The target is a predicted 3-hydroxylacyl-(acyl carrier protein) dehydratase from a mine drainage metagenome.

Target sequence: MPEYPDLAELLPLAGRAILLDKIVTEGAKGVTTLARITSEHPFYSVELGGVPSWVGIELMAQTIGLHAGLVAQREHRLPRVGYLLGTRRYVPAVPFFQEDTELVIAAEKLYSDAAGLGAYACIIESSGKLLVNATVIVYQGKEDANT

Starting minibinder sequence: ELTVEEAIRKVDDALREAENAEPGKVIELTVTMRKKGFIWRFRLRARKDPDDGELDFKLVITPEEA

A model of the two together, with the target as the first chain:
Amino acid sequence: MPEYPDLAELLPLAGRAILLDKIVTEGAKGVTTLARITSEHPFYSVELGGVPSWVGIELMAQTIGLHAGLVAQREHRLPRVGYLLGTRRYVPAVPFFQEDTELVIAAEKLYSDAAGLGAYACIIESSGKLLVNATVIVYQGKEDANT
Amino acid sequence: ELTVEEAIRKVDDALREAENAEPGKVIELTVTMRKKGFIWRFRLRARKDPDDGELDFKLVITPEEA
């Protein structure tokens, strides 16, 4: 089985701030990742006993970034800086992700163009239960992420 | 700089404000918190879509080494 590169090599600028644990699978249009919610999570709230569900936007964004990074690597180029433009219909089924929950994040490309605009259908699940879905709109800039 | 709990409350309040506002009205929030050796900047823009009334928002979370 092929091993994926370190996530920090695939994600521009965000090495020590990576919130994902690993890539599970990759397809032509997308990627699936894992993130376990622990009390060491940067956005962990003792009052909630977990992480607010709107943090899932960043998990989705980083998952999209990993897909773009894998594509860039296969095209023998450096990953480029990506920007989150917005989300559509981010409607979580839960107010927060509980501690000790393992999240599965999947991002599938719906659209991209030569100008750098892209849209992804994203979901977050745990134990086969859908927790969040959204359409995430991104822009991939012209600058390489090698700074 | 905010604690994690304060930052969460600020974001939740802004999202609730956007849900309760007139469609099309943009609610913006920028806050920072310090956690795990980073300063985390949250930049939120949220509004109800004027066409379908659904909440539409962008939240960018940017870590900076502290």

All structures and outcomes here are computed predictions, and none has been confirmed by experiment.

The first design mutates binder phenylalanine 42 to tryptophan and phenylalanine 57 to glutamate, and predicted binding goes down sharply. Originally, Phe42 rests against the target's Phe43, while Phe57 lies against its Ile57 and Tyr90. The mutant cannot be placed reliably on the target. A charge in that greasy spot could be costly, but so could the larger ring at position 42.

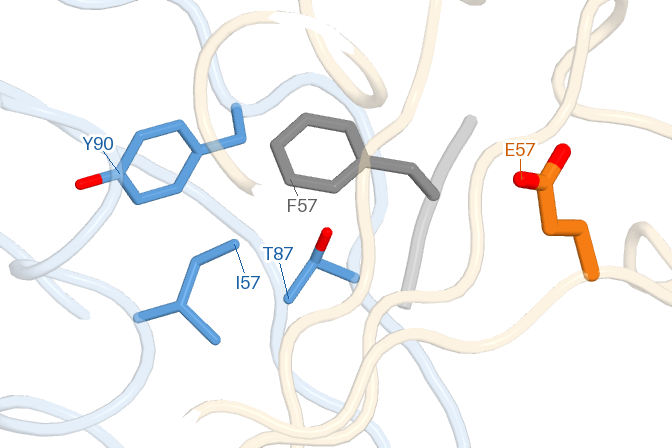
Phenylalanine 57 to glutamate, laid onto the earlier pose, with the old side chain gray, the new one orange and target Ile57, Thr87 and Tyr90 blue. The close-ups each come from a single predicted structure, whose polar contacts are dashed; a bond that most other predictions lack is treated as absent in the text.

Mutating isoleucine 8 to lysine and aspartate 56 to glutamate in the starting binder is expected to weaken the complex. Ile8, on the helix, nestles against target Ser45, Pro52 and Trp54, and Asp56, on the third strand, pairs with target Arg88. No dependable binding arrangement emerges, perhaps because lysine brings a charge to a largely nonpolar patch.

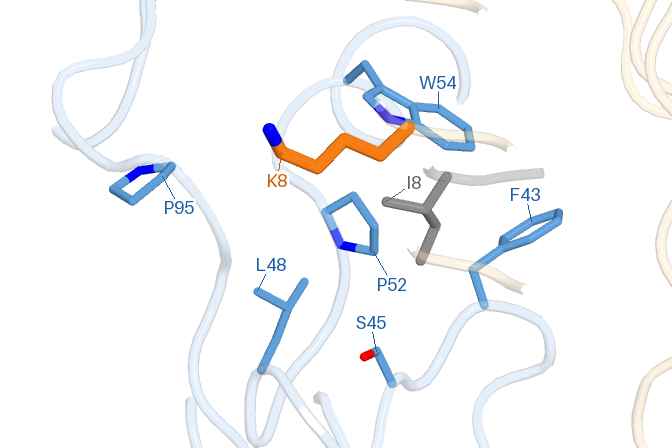
Isoleucine 8 to lysine, near target Phe43, Ser45, Pro52 and Trp54.

Changing valine 4 to threonine and phenylalanine 42 to leucine appears to improve modelled binding. Thr4 keeps the helix in touch with target Phe43. On the second strand, Leu42 also retains Phe43 and adds target Trp54, suggesting that leucine fits these two rings better, though the mutations are not tested separately. Elsewhere, binder Arg9 gains a salt bridge to target Glu47. This design becomes the parent sequence.

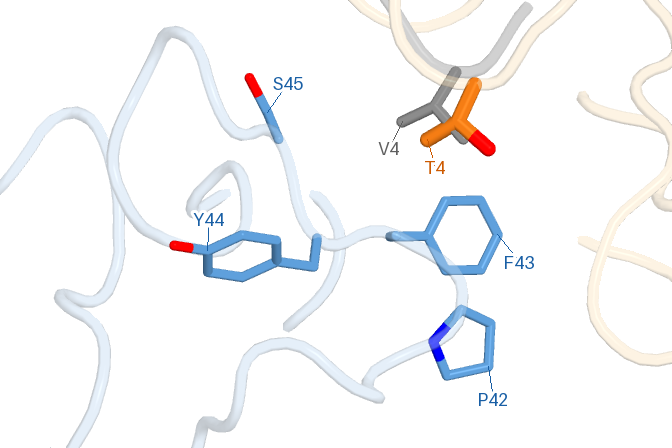
Valine 4 to threonine, beside target Pro42, Phe43, Tyr44 and Ser45.

Should the binder carry threonine 4 to aspartate, glutamate 5 to aspartate and lysine 36 to isoleucine, its affinity is predicted to fall. Asp4 leaves target Phe43 and only grazes Tyr44. The shorter Asp5 still hydrogen bonds to target Ser45 but no longer reaches the Val46 backbone. Ile36, in a loop, gives up a salt bridge to target Glu40. Any of these losses might contribute.

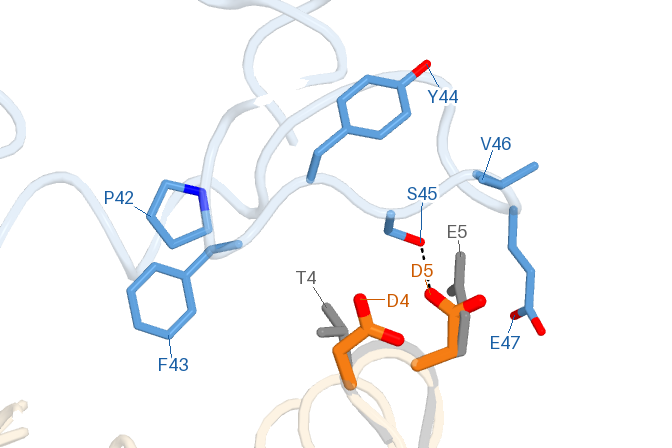
Threonine 4 to aspartate and glutamate 5 to aspartate, along target Pro42 through Glu47.

Mutating threonine 4 to leucine and glutamate 5 to histidine likely disfavors complex formation, according to the prediction. Leu4 touches target Tyr44 as well as Phe43, but His5 loses the hydrogen bonds to target Ser45 and Val46, and binder Arg9 loses its salt bridge. The extra nonpolar contact seems not to repay these polar losses.

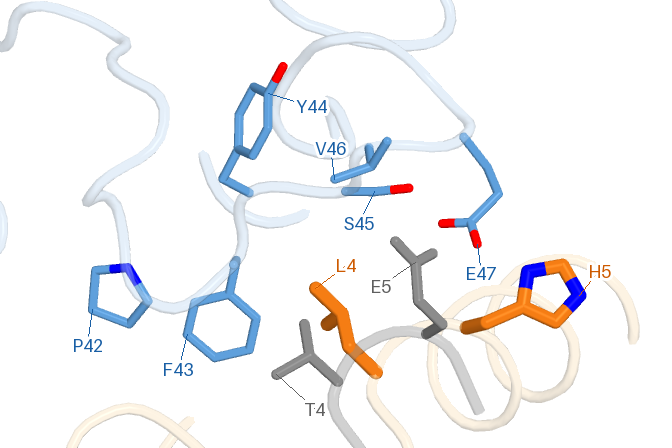
Threonine 4 to leucine and glutamate 5 to histidine, along target Pro42 through Glu47.

Computationally, a binder carrying methionine 33 to valine and proline 63 to isoleucine binds less favorably than the parent sequence. Met33 reaches from the first strand to target Phe43, whereas the shorter valine makes no lasting contact. Ile63 stays against target Ala17 and adds a backbone hydrogen bond to Gly15. Uncovering part of Phe43 may outweigh that gain.

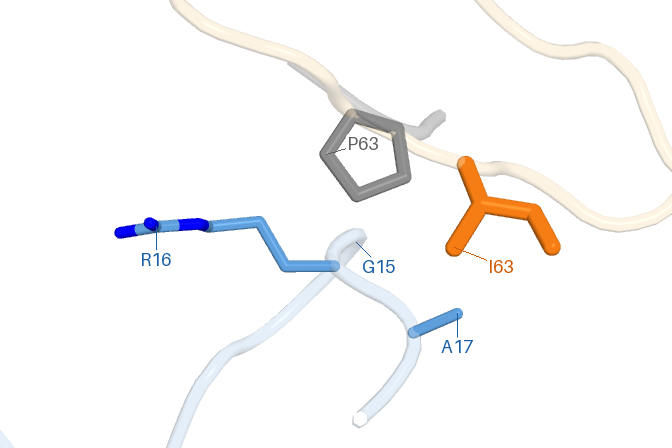
Proline 63 to isoleucine, next to target Gly15, Arg16 and Ala17.

With aspartate 56 to phenylalanine, phenylalanine 57 to tyrosine and leucine 59 to phenylalanine, all on the binder's third strand, predicted binding goes down. Asp56 only brushes the target, while Phe56 lies along its Gly86, Thr87 and Arg88. Tyr57 keeps target Ile57 and Tyr90 but loses Trp54, which position 59 still touches. With gains and losses mixed, the contacts do not clearly explain the result.

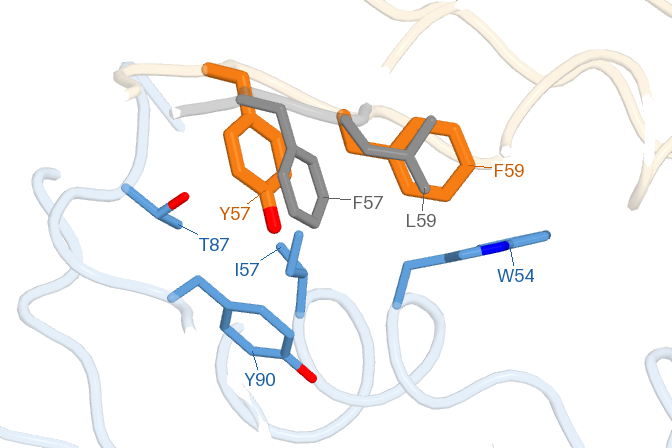
Phenylalanine 57 to tyrosine and leucine 59 to phenylalanine, with target Trp54, Ile57, Thr87 and Tyr90.

Changing isoleucine 8 to phenylalanine and lysine 35 to tyrosine is expected to weaken the complex greatly. In the parent sequence, Ile8 fits against target Ser45, Pro52 and Trp54, and Lys35 leans on target Pro42. The mutant has no trustworthy placement, so crowding by either new ring is only a guess.

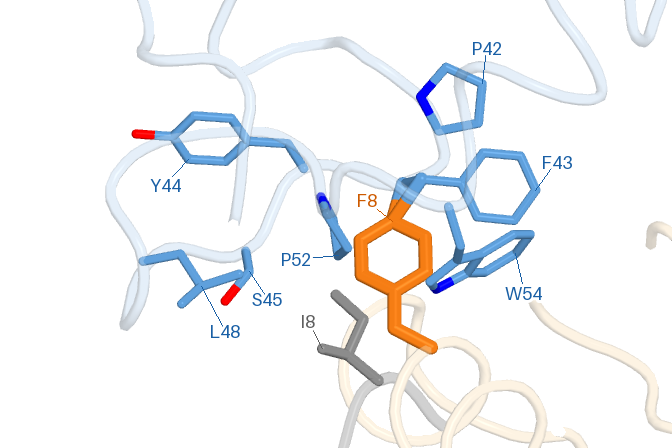
Isoleucine 8 to phenylalanine, near target Phe43, Ser45, Pro52 and Trp54.

Mutating lysine 36 to asparagine and lysine 58 to alanine appears to improve computed binding. Asn36 drops the salt bridge to target Glu40 and only skims the surface. Ala58 keeps target Gly86 but loses Leu85, while binder Val60 gains contact with target Leu84. The contacts offer no clear explanation, although trimming two flexible lysines might help the binder settle. Both mutations join the parent sequence.

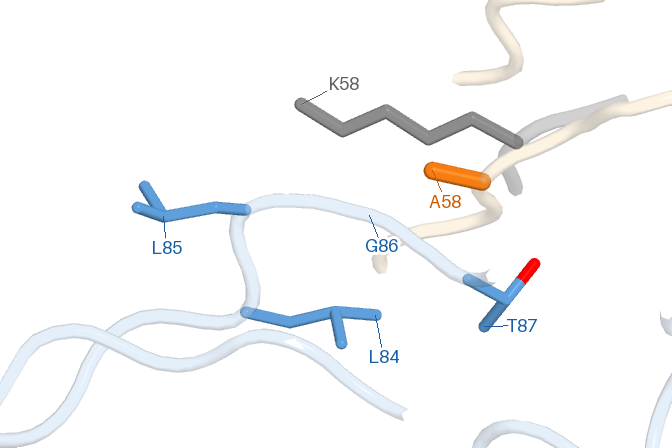
Lysine 58 to alanine, alongside target Leu84 through Thr87.

Should the binder carry threonine 4 to valine, phenylalanine 38 to lysine and alanine 58 to lysine, its predicted affinity falls steeply. Phe38, on the second strand, covers target Ala14, Arg16 and Ala17, but Lys38 holds none of them, possibly because the arginine repels it. The whole binder shifts, with Val4 meeting target Ser45 instead of Phe43 and Lys58 meeting target Leu84 instead of Gly86. Binder Trp40 and Leu42 lose target Phe43 and Trp54, respectively.

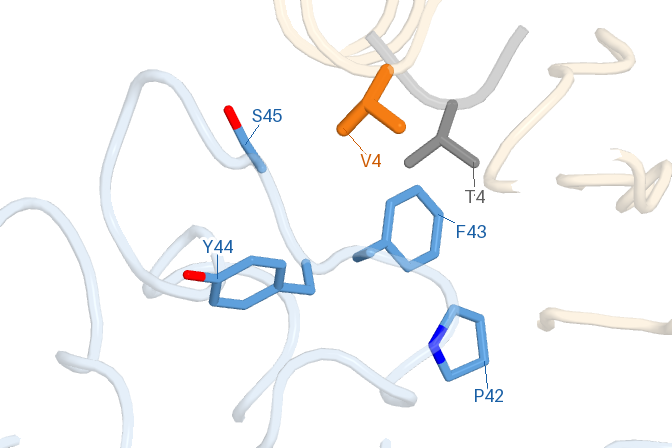
Threonine 4 to valine, beside target Pro42, Phe43, Tyr44 and Ser45.

In the prediction, combining glutamate 5 to histidine with phenylalanine 38 to glutamine strongly disfavors complex formation. His5 hydrogen bonds to target Glu47 in place of Ser45 and Val46, and Gln38 lets go of the target patch around Arg16 and Ala17. As with lysine, a polar side chain at position 38 seems a poor substitute, though the histidine may share the blame.

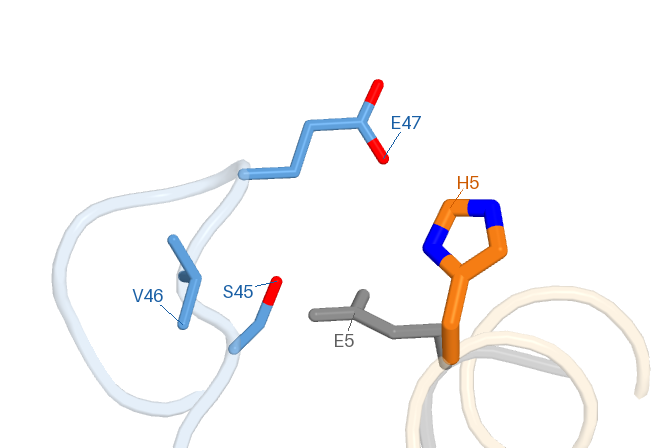
Glutamate 5 to histidine, with target Ser45, Val46 and Glu47.

Computationally, the binder with alanine 58 to serine and leucine 59 to asparagine binds far less favorably than the parent sequence. Ser58 trades target Gly86 for glancing contacts, and Asn59 meets target Ile57 instead of Trp54. The binder's Ile8, Asp12 and Leu15 all lose Trp54 too, which suggests that Leu59 supports a whole cluster around that ring.

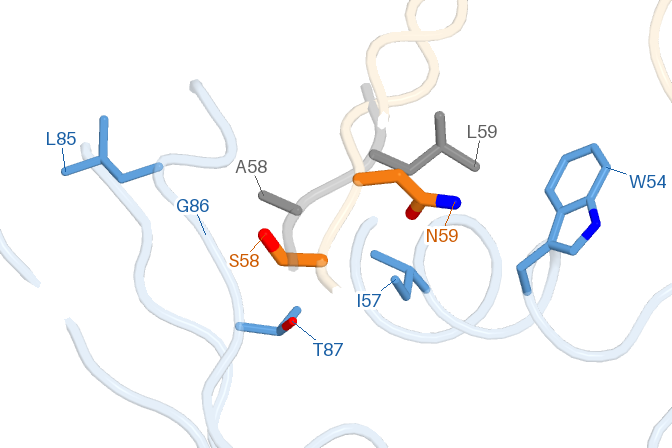
Alanine 58 to serine and leucine 59 to asparagine, near target Trp54, Ile57, Gly86 and Thr87.

With lysine 35 to isoleucine, proline 63 to methionine and glutamate 65 to leucine, modelled binding goes down a long way. Ile35 still touches target Pro42, Met63 keeps target Ala17 but loses Leu13, and Leu65 drops a faint contact with target Ala14. These modest changes do not account for so large a decline.

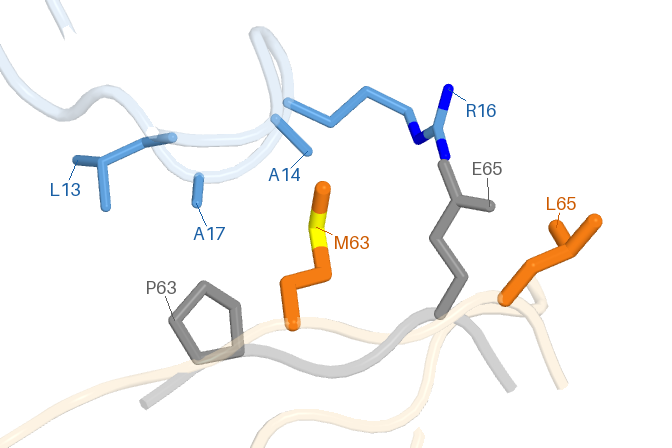
Proline 63 to methionine and glutamate 65 to leucine, with target Leu13, Ala14, Arg16 and Ala17.

Mutating phenylalanine 57 to histidine and leucine 59 to serine is expected to weaken the complex. His57 leaves target Trp54 and Ile57, lying against Tyr90 and Pro92 with its backbone bonded to Tyr90 rather than Thr87. Ser59 and binder Leu15 both lose target Trp54. The smaller, more polar pair probably covers this hydrophobic surface poorly.

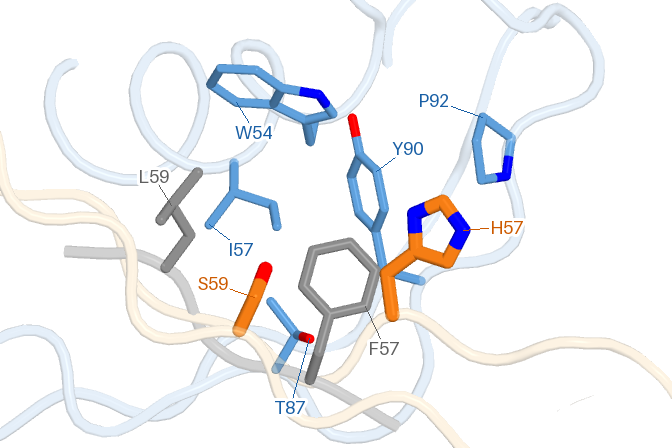
Phenylalanine 57 to histidine and leucine 59 to serine, near target Trp54, Ile57, Tyr90 and Pro92.

Changing threonine 4 to phenylalanine and aspartate 52 to asparagine appears to impair predicted binding severely. Phe4 spreads beyond target Phe43 to Tyr44, Ser45 and Pro52, while loop position 52 goes from no stable contact to grazing target Arg89. Binder Glu5 and Asp12 lose their hydrogen bonds to target Val46 and Trp54, so the big ring may be wedging the helix out of place.

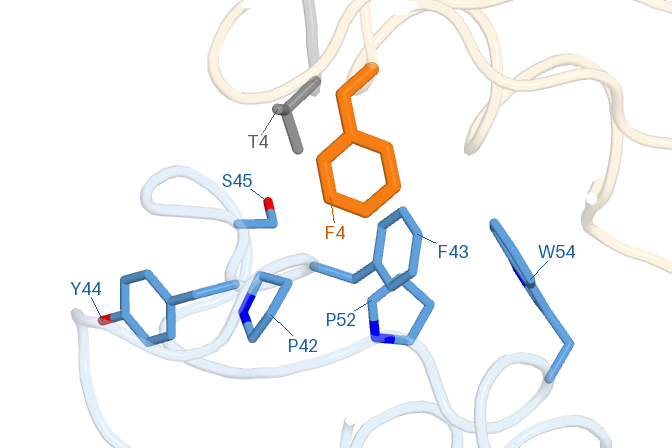
Threonine 4 to phenylalanine, among target Phe43, Tyr44, Ser45 and Pro52.

Should the binder carry glutamate 54 to aspartate and isoleucine 61 to asparagine, its affinity is expected to fall sharply. On the third strand, Asp54 turns a faint contact with target Arg89 into a salt bridge, while Asn61 keeps target Glu58 but loses Phe43. Nonpolar cover for Phe43 plausibly matters more than the new charge pair.

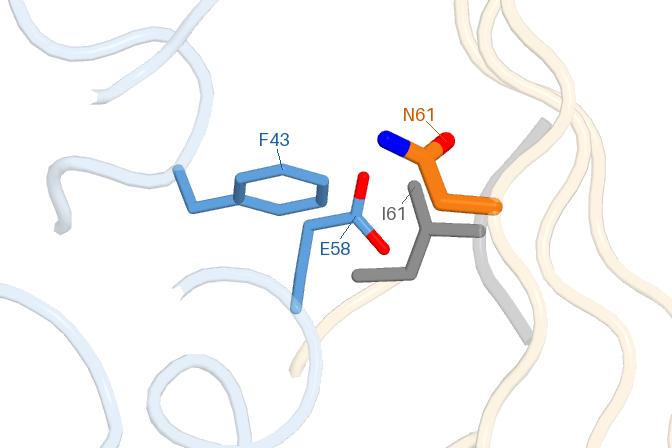
Isoleucine 61 to asparagine, with target Phe43 and Glu58.

Together, threonine 4 to valine, phenylalanine 38 to leucine and glutamate 54 to arginine are predicted to favor complex formation. Val4 stays on target Phe43. Leu38 loses target Ala14 but, unlike lysine or glutamine, holds Arg16 and Ala17, and binder Glu65 gains a salt bridge to that arginine. Arg54 sits near target Arg89, normally an unfavorable pairing, so the contacts explain the gain only in part. All three mutations enter the parent sequence.

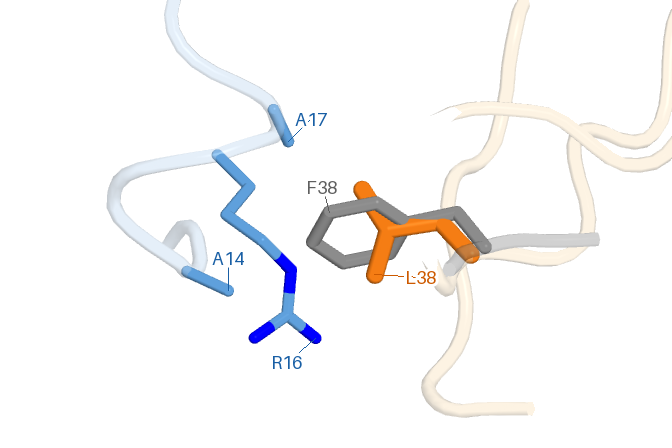
Phenylalanine 38 to leucine, next to target Ala14, Arg16 and Ala17.

Computationally, a binder carrying leucine 42 to valine and leucine 55 to tyrosine binds less favorably than the parent sequence. Val42 still touches target Phe43 and Trp54, and Tyr55 brushes target Arg89 where leucine had no consistent partner. Binder Phe57 loses target Trp54, hinting at looser packing around that ring.

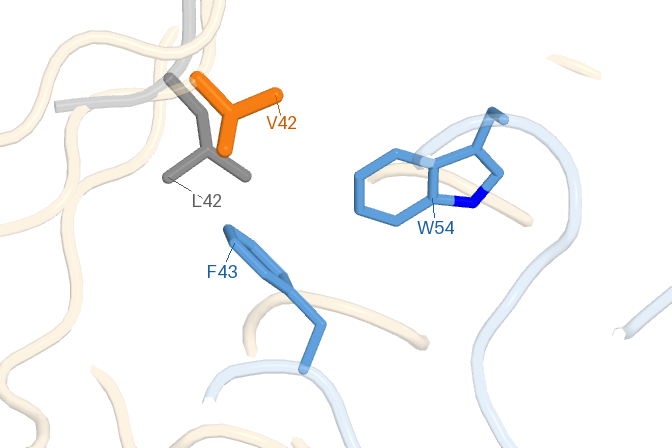
Leucine 42 to valine, with target Phe43 and Trp54.

The best design overall carries lysine 36 to asparagine, phenylalanine 38 to leucine, phenylalanine 42 to leucine, glutamate 54 to arginine and lysine 58 to alanine, with position 4 back at valine. It is predicted to bind far better than the starting binder, and its interface is modelled with confidence.

Final sequence: ELTVEEAIRKVDDALREAENAEPGKVIELTVTMRKNGLIWRLRLRARKDPDDGRLDFALVITPEEA

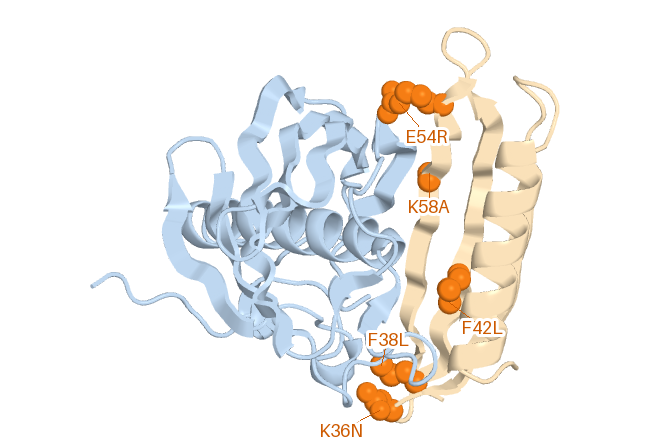
The final complex, with the target pale blue, the binder pale orange and side chains that differ from the start as orange spheres.

Above all, the predictions favor a binder that wraps the target's Phe43 and Trp54 in well-fitted hydrophobic side chains. Binder Val4, Met33, Trp40 and Ile61 surround the first ring, Ile8, Val11, Leu15, Phe57 and Leu59 surround the second, and Leu42 bridges them. Position 4 does best with a small branched residue, valine or threonine, and position 38 with a nonpolar one facing target Arg16 and Ala17. Around this core, the favored designs keep hydrogen bonds from Glu5 to target Ser45 and Val46, from Asp12 to target Trp54, and from the Phe57 backbone to target Thr87. Shorter residues can replace the lysines at 36 and 58.

Because mutations always come in groups, these preferences are inferences. Still, the predictions argue against large rings at binder positions 4 and 8, polar or charged residues at 8, 38, 57, 59 and 61, and giving up core packing for an extra salt bridge at the edge.